# A minibinder at the surface of precorrin-2 dehydrogenase

The starting design is a helical, 79-residue minibinder set against a largely helical surface of precorrin-2 dehydrogenase from Lachnospiraceae. All structures and binding effects described here are computed, not measured.

Target sequence: MAKYFPLFIDISKKTFLVVGAGNISARRVLKLKEFGCKIIVVAKTISATIMDLEDEKLILKERAYDITDIEDADYVIAATNDKELNEKIVWDCNKEGIPVNDASNYKNCDFYFPGIVTEDEMVIGVTSSGSNHKLARRVAGAIRYNIKEIVSKCKKEQESDTKQEEFD

Starting design: MSNREKAIRYRNFFLLLGEEGGPAMDEFARKAEEVVLKKGKVDVEEVIEGLAEEYKDDPEMYEILKKQFLEFVEEEKKR

Folding the sequences together gives this model.
């Protein structure tokens, strides 16, 4: 059984290649943009939804995927609606030793794109390693529902402890 | 801020909400974009009613999504 270890990496100087321009790709791009990496999107047709996201770190290439696209990527996300193309992208990445996530097949993933919850400086990743997508979504949602109160309470407790130490 | 800019922010919110709510949120994103482009805002009660109907068999998910939507609307008012 594959073991997905929860690492936090600084992606602000990394390049993600996203192949595909559907709503899965759009959600990945929106979330990745929050973390400041360079993103290259390659797809035969790029929707207005993704076009609206273009900026100095998001490069759009409206054409078919080619193996040379992975040469400059630190990470690759295969998110097309063509299962055979996704498998080819995975094969190309494995051959070149580039980490790849296949959005259509959790068994083809070197890394998982988790449910991500952020609140202030806190970042929480939730995954079932693809084995129970509905449970992972529910757990992430429950965390997001409560996270503001949790962080606020802990910050108040931290402030109280600090004041006690200053006067003791 | 233009209706187009507002419409894009509402669309993107519902797309991201799909990480928890699933693919049903894609249609909410499309509808919100259309309404905001024309009117500059959503009908908050109408969206809540839509979420209640879509998630009528999952009231806990309904509450999760509703809370996030209401928080988003409040943040948009500050812009």
């Amino acid at each position: 059984m594959a073991k997905y270890f929860p690492l936090f990496i600084d992606i602000s100087k990394k390049t993600f290649l996203v192949v595909g321009a559907g709503n899965i790709s759009a959600r990945r791009v929106l979330k990745l943009k929050e973390f400041g990496c360079k993103i290259i999107v390659v797809a035969k047709t790029i929707s207005a939804t993704i076009m609206d996201l273009e900026d100095e770190k998001l490069i759009l290439k409206e054409r078919a995927y080619d193996i040379t696209d992975i040469e400059d990527a630190d990470y690759v996300i295969a998110a097309t609606n063509d299962k055979e193309l996704n498998e080819k992208i995975v094969w190309d990445c494995n051959k070149e030793g580039i980490p790849v996530n296949d959005a259509s097949n959790y068994k083809n993933c070197d890394f998982y794109f988790p449910g991500i919850v952020t609140e202030d400086e806190m970042v929480i990743g939730v995954t079932s390693s693809g084995s129970n997508h509905k449970l992972a979504r529910r757990v992430a949602g429950a965390i997001r529902y409560n996270i503001k109160e949790i962080v606020s309470k802990c910050k108040k407790e931290q402030e109280s402890d600090t004041k006690q130490e200053e006067f003791d | 801020m233009s209706n187009r800019e507002k419409a894009i922010r509402y669309r993107n919110f519902f797309l991201l909400l799909g990480e928890e709510g699933g693919p049903a949120m894609d249609e909410f994103a499309r509808k919100a974009e259309e309404v905001v482009l024309k009117k500059g805002k959503v009908d908050v009660e109408e969206v809540i009613e839509g979420l209640a109907e879509e998630y009528k068999d999952d009231p806990e998910m309904y509450e999760i999504l509703k809370k996030q939507f209401l928080e988003f609307v409040e943040e948009e008012k500050k812009r």

Binder helix 1 runs from the target's Thr49 and Asp52, past its Leu30, to its Gly141 and Arg144. Helix 2 meets target Asn23 and Arg27, while helix 4 lies along the target helix bearing Arg138 and Tyr145. Each variant makes substitutions in the parent sequence, meaning the best binder so far.

## Helix 1 and its flanking contacts

Is Glu20Tyr/Asp58Tyr/Gln68Trp a favourable change for binding? Binder Glu20 rests against target Gly141 and forms a salt bridge with Arg144, the binder's loop residue Asp58 pairs with target Arg138, and binder Gln68 touches target Arg144.

Prediction: No, unfavourable, so the parent stays. Tyr20 covers target Ala140, Gly141 and Arg144, while Tyr58 and Trp68 lie against target Arg138 and Arg144 respectively. Two salt bridges are gone, which may contribute, but no single substitution can be blamed.

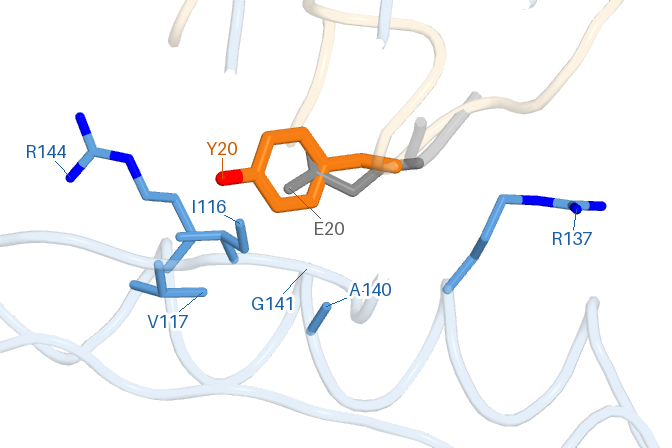
Glu20Tyr near target Ala140, Gly141 and Arg144, with the old side chain gray, the new one orange and target residues blue. Each close-up shows one of several predicted models, with close polar atoms joined by dashes; the text follows the consensus of the predictions, so the two can differ.

Would Arg4Ile, which removes a salt bridge between helix 1 and target Asp52, make the design bind any differently?

Prediction: No, essentially no differently, and it is not kept. Ile4 finds no lasting contact. The bridge seems dispensable, perhaps because binder Arg11 also pairs with that aspartate.

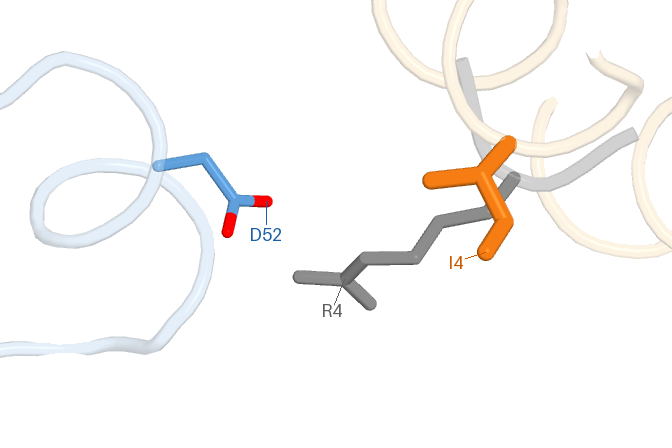
Arg4Ile beside target Asp52.

How should Lys67Arg be categorised? In helix 4, Lys67 lies against target Tyr145 and hydrogen-bonds to its backbone.

Prediction: Affinity-neutral, so lysine stays. Arg67 preserves both interactions and adds a salt bridge to target Glu149. Surface ion pairs compete with water, which may be why this one brings no clear gain.

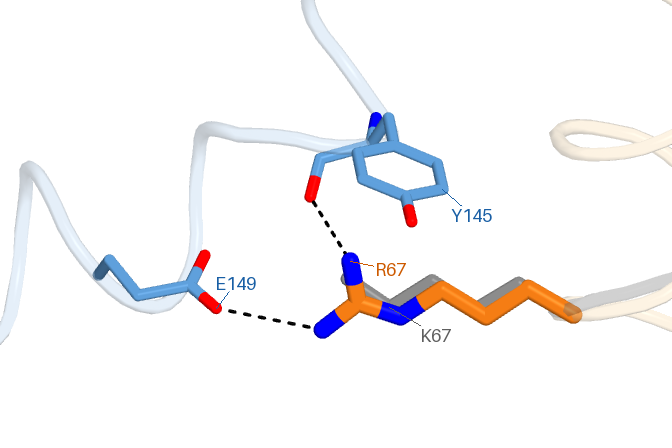
Lys67Arg with target Tyr145 and Glu149.

Does Leu16Arg weaken or strengthen the binder's grip? Leu16, in helix 1, makes a hydrophobic contact with target Leu30.

Prediction: It weakens the modelled grip and is dropped. Arg16 still reaches target Leu30 and gains a salt bridge to Glu34. The new pairing probably fails to repay the cost of placing a charge at a nonpolar contact.

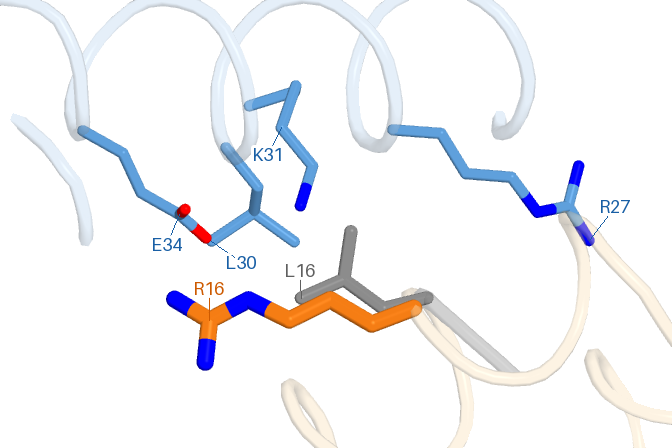
Leu16Arg among target Arg27, Leu30, Lys31 and Glu34.

Would binding benefit from Ile8Lys/Asp26Asn/Gln68Ser? Binder Ile8 touches target Asp52, binder Asp26 hydrogen-bonds to target Asn23 and pairs with Arg27, and binder Gln68 leans on target Arg144.

Prediction: Neutral, neither favourable nor harmful, and the parent stands. Lys8 bridges to target Asp52 as binder Arg4 lets go, while Asn26 and Ser68 only graze their partners. Binder Lys67 gains a bridge to target Glu149, and binder Glu20 loses its packing against target Arg144. These gains and losses may cancel, or each may be minor.

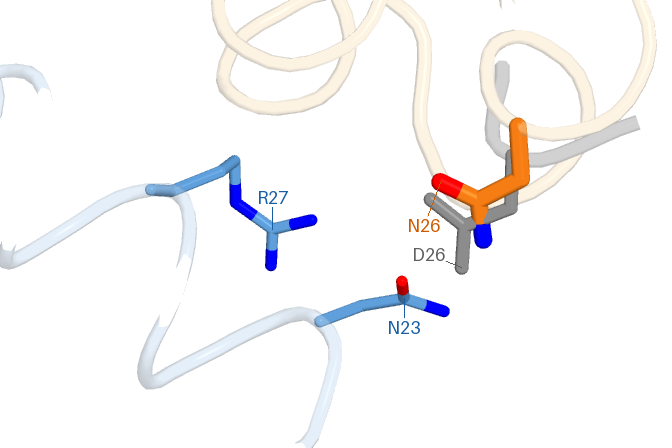
Asp26Asn facing target Asn23 and Arg27.

Would Leu16Lys/Gly18Val/Glu20Trp alter binding? Along helix 1, Leu16 meets target Leu30, Gly18 only skims target Arg27 and Arg137, and Glu20 engages target Gly141 and Arg144.

Prediction: Yes, it is expected to bind far more weakly and is discarded. The binder cannot be placed reliably, so its new contacts are unknown. A charge at position 16 is suspect, given Leu16Arg, but added bulk at the other two positions could also matter.

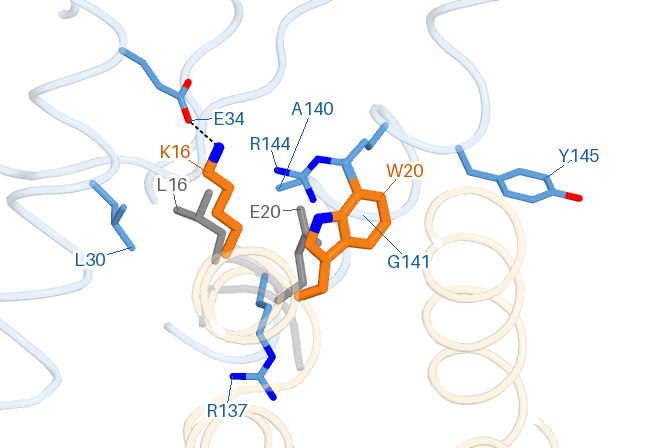
Glu20Trp and Leu16Lys with target Leu30, Glu34, Gly141 and Arg144.

Which category fits Arg11Ser? Binder Arg11 stretches across target Thr49 and Asp52, forming a salt bridge with the latter.

Prediction: Affinity-reducing, so arginine stays. Ser11 scarcely reaches target Thr49, and a new backbone hydrogen bond from binder Leu15 to target Arg27 does not compensate. Arg11 supplies packing as well as charge, which may explain why the binder misses it more than Arg4.

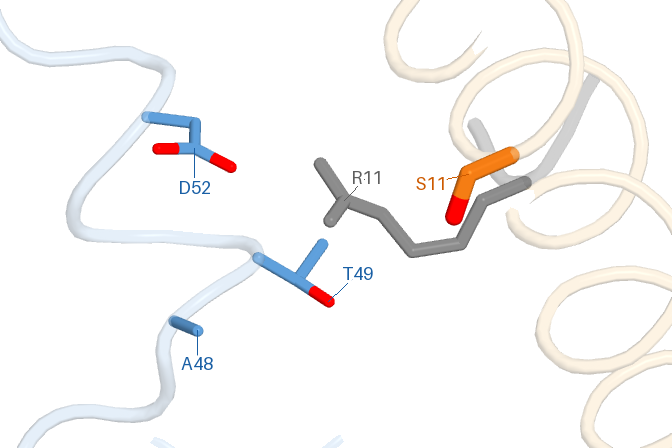
Arg11Ser next to target Ala48, Thr49 and Asp52.

Does Leu16Pro, replacing the leucine that rests on target Leu30, tighten or loosen the grip?

Prediction: It greatly loosens the computed grip and is rejected. No dependable arrangement of the complex emerges. Proline lacks the backbone amide hydrogen that a helix relies on, so it probably distorts helix 1 besides removing the leucine contact.

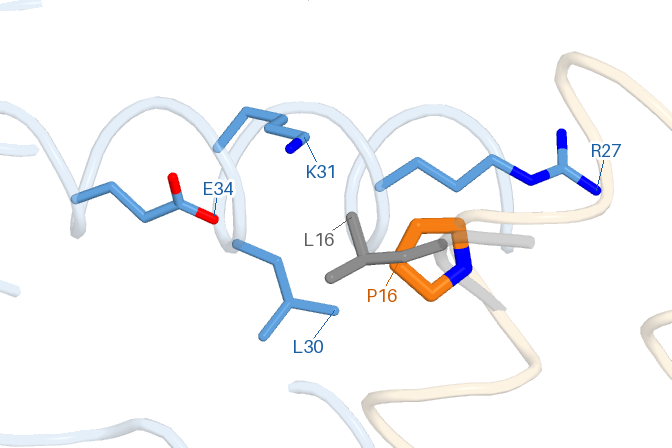
Leu16Pro with target Arg27, Leu30, Lys31 and Glu34.

## Around the target's Arg27 and Arg144

Is Arg4Glu/Glu20Val/Asp26Asn favourable for binding? The three original residues form salt bridges with target Asp52, Arg144 and Arg27 respectively.

Prediction: Neutral, and it is not carried forward. Glu4 has no stable partner, Val20 sits against target Gly141 and Arg144, and Asn26 touches target Asn23. Target Arg144 gains a salt bridge from binder Glu19 and a hydrogen bond to its backbone from binder Gln68, which may offset the losses.

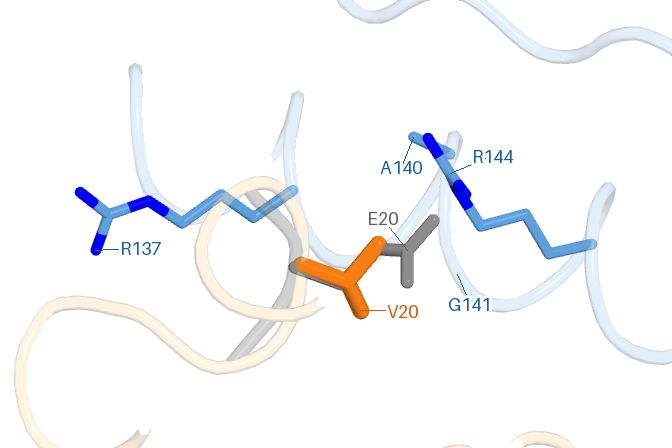
Glu20Val near target Arg137, Ala140, Gly141 and Arg144.

Would Asp26Asn alone make any difference? This helix 2 aspartate hydrogen-bonds to target Asn23 and pairs with target Arg27.

Prediction: No, essentially none, and the parent is retained. Asn26 stays against target Asn23 but loses both polar interactions, suggesting that they contribute little overall.

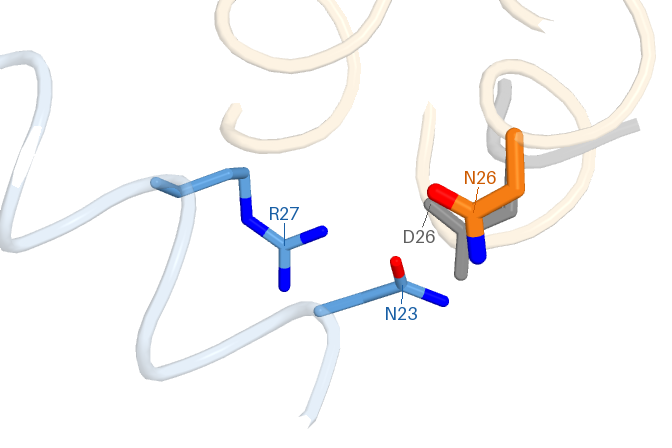
Asp26Asn beside target Asn23 and Arg27.

How would Leu16Glu/Asp58Tyr/Ile64Tyr be classed? Binder Leu16 contacts target Leu30, binder Asp58 pairs with target Arg138, and Ile64 in helix 4 nestles against target Gly141 and Tyr145.

Prediction: Strongly affinity-reducing, so it is set aside. The binder's placement is too uncertain for contacts to explain the result. Another charge at position 16 fits the earlier losses, though either tyrosine may share responsibility.

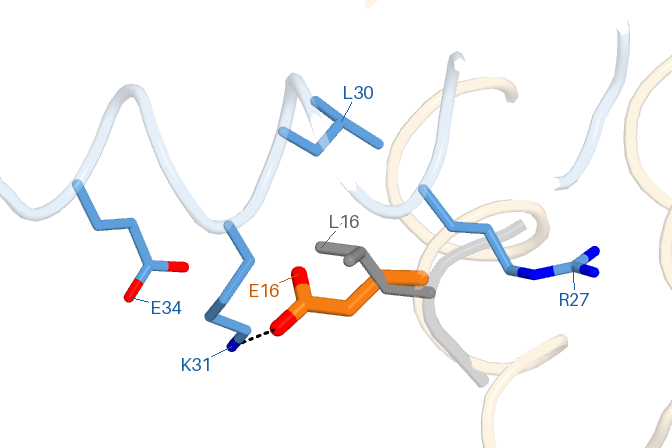
Leu16Glu among target Arg27, Leu30, Lys31 and Glu34.

Does Ile8Arg/Glu20Asp/Asp26Asn weaken or strengthen the hold? Binder Ile8 touches target Asp52, binder Glu20 meets target Gly141 and Arg144, and binder Asp26 engages target Asn23 and Arg27.

Prediction: Neither, the modelled hold is essentially unchanged and the parent remains. Asp20 keeps the bridge to target Arg144 without glutamate's packing, while Arg8 and Asn26 make only glancing contact. Binder Arg4 loses its bridge to target Asp52, and binder Lys67 gains one to target Glu149. Reshuffling these polar contacts again appears to matter little.

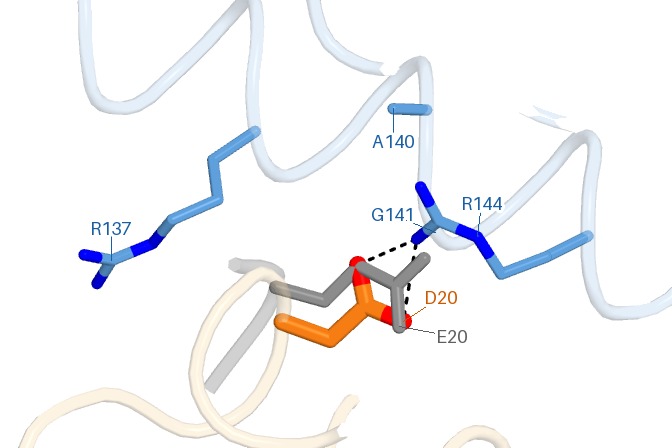
Glu20Asp with target Arg137, Ala140, Gly141 and Arg144.

Is Glu20Tyr favourable on its own? It replaces the helix 1 glutamate that lies over target Gly141 and pairs with Arg144.

Prediction: Yes, favourable, and this variant becomes the parent sequence. Tyr20 spreads over target Ala140, Gly141 and Arg144. Binder Glu19 now touches target Gly115 and hydrogen-bonds to the backbone of Ile116 in the same strand.

Alanine and glycine leave room on a helix surface, and the flat ring plausibly fills it better than valine or aspartate. The earlier loss with Glu20Tyr/Asp58Tyr/Gln68Trp therefore points to one or both companion substitutions, at least in that combination.

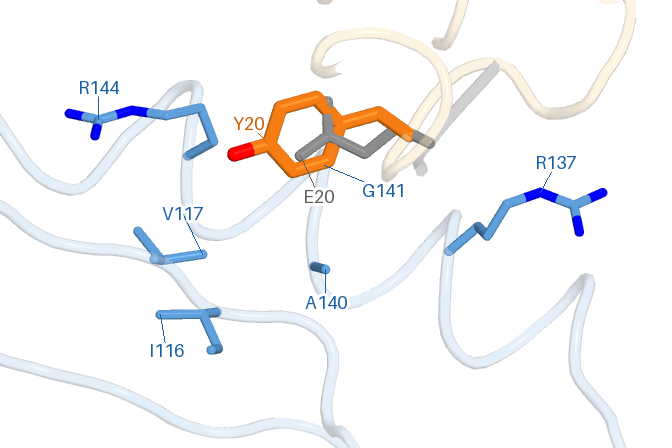
Glu20Tyr with target Ile116, Ala140, Gly141 and Arg144.

## Helix 4 and the polar contacts of helices 1 and 2

Would Asn12Leu/Gln68Tyr/Glu71Gln bind differently from the new parent? Binder Asn12 touches target Leu30, while in helix 4 Gln68 meets target Arg144 and Glu71 just brushes target Lys148.

Prediction: Yes, far more weakly as modelled, so it is not kept. Leu12 contacts target Leu30 and Leu53, Tyr68 lies against target Arg144 and Tyr145 and hydrogen-bonds to their backbone, and Gln71 has no steady partner. Binder Arg11 and Leu15 gain interactions with target Thr49, as does binder Met61 with target Arg138.

However, binder Arg4 and Arg11 both lose target Asp52. Helix 1 may have shifted away from that anchor at a cost the added contacts cannot cover.

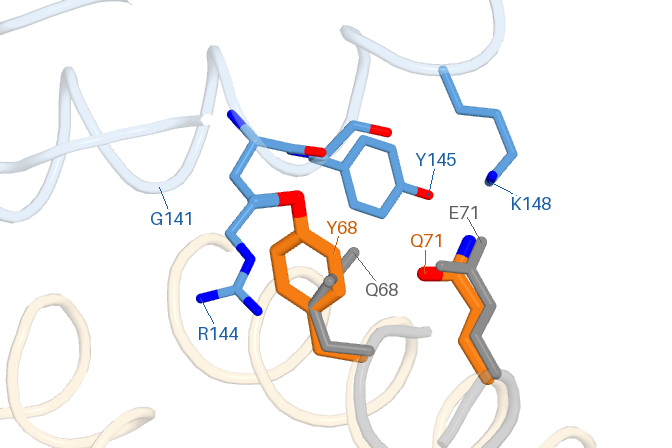
Gln68Tyr and Glu71Gln alongside target Arg144, Tyr145 and Lys148.

How should Pro23Asp/Glu33Tyr/Glu60Met be categorised? In helix 2, Pro23 hardly reaches target Arg137, and Glu33 sits near the like charge of target Asp52. In helix 4, Glu60 pairs with target Arg138.

Prediction: Affinity-enhancing, and all three substitutions join the parent sequence. Binder Asp23 forms a salt bridge with target Arg27, Tyr33 makes no persistent contact, and binder Met60 and Met61 settle against target Arg138. Binder Leu15 gains contact with target Asn23, while binder Arg11 loses packing against target Asp52 but keeps the bridge.

The new ion pair, relief of repulsion and methionine packing along arginine's side chain are all plausible contributors, but none is tested alone.

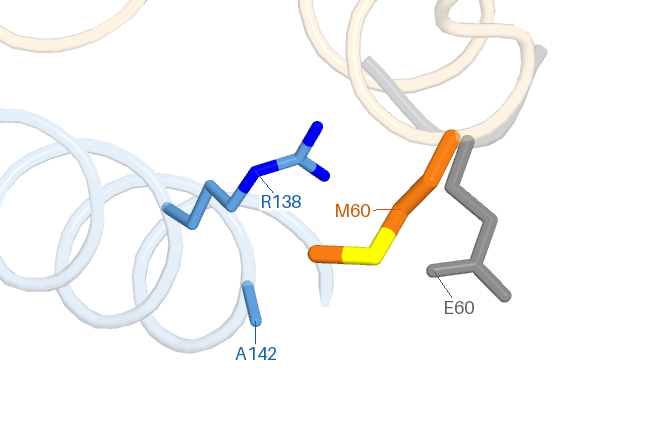
Glu60Met beside target Arg138 and Ala142.

Does Arg11Met/Asn12Asp/Glu19Asp strengthen or weaken the grip? In helix 1, Arg11 touches target Thr49 and pairs with Asp52, Asn12 meets target Leu30, and Glu19 reaches target Gly115 and the Ile116 backbone.

Prediction: It sharply weakens the expected grip, and the parent stays. Met11 keeps target Thr49 but cannot form the bridge, and Asp12 puts a charge against target Leu30. The shorter Asp19 leaves the strand, only skimming target Arg27, Lys31 and Arg137, and binder Leu15 loses target Asn23. The missing bridge echoes Arg11Ser, although all three substitutions may contribute.

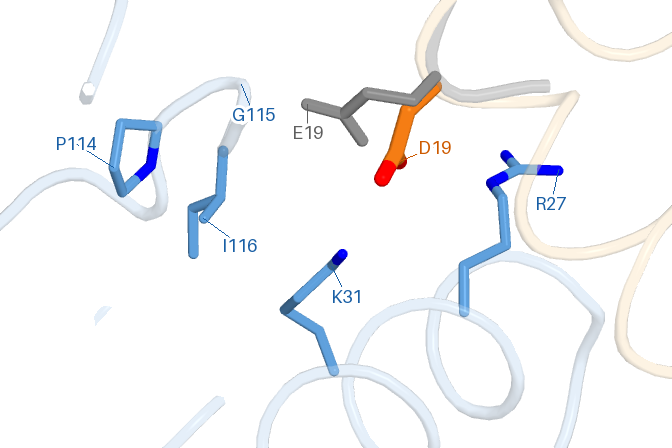
Glu19Asp near target Arg27, Lys31, Gly115 and Ile116.

## The interface as a whole

The best design overall carries Glu20Tyr/Pro23Asp/Glu33Tyr/Glu60Met. It is predicted to bind far better than the starting design, and its interface is modelled with confidence.

Final design: MSNREKAIRYRNFFLLLGEYGGDAMDEFARKAYEVVLKKGKVDVEEVIEGLAEEYKDDPMMYEILKKQFLEFVEEEKKR

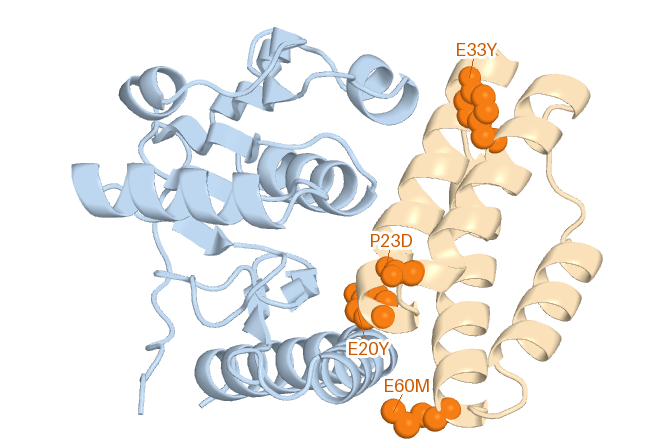
The final complex, with the target pale blue, the binder pale orange and side chains that differ from the start as orange spheres.

The predictions favour a binder anchored through an intact helix 1. They support arginine at position 11 to pair with target Asp52, leucine at 16 against target Leu30, and tyrosine at 20 over target Ala140, Gly141 and Arg144. Glutamate at binder position 19, long enough to reach the target's Ile116 backbone, also looks useful, though its role is not isolated.

On the binder's flanks, they favour aspartate at 23 facing target Arg27, an uncharged residue at 33 and methionine at 60 against target Arg138, supported only as a set. Binder Asp58, Ile64 and Asn12 seem prudent to keep, since they change only in combinations predicted to bind worse. Binder positions 4, 8, 26 and 67 tolerate the substitutions tried.

The predictions argue against a charge or proline at binder position 16, and against leaving target Asp52 without a positive partner. Large aromatics at binder position 68 also deserve caution, though that evidence comes from combined substitutions. An extra salt bridge is not by itself enough to improve predicted binding to this target.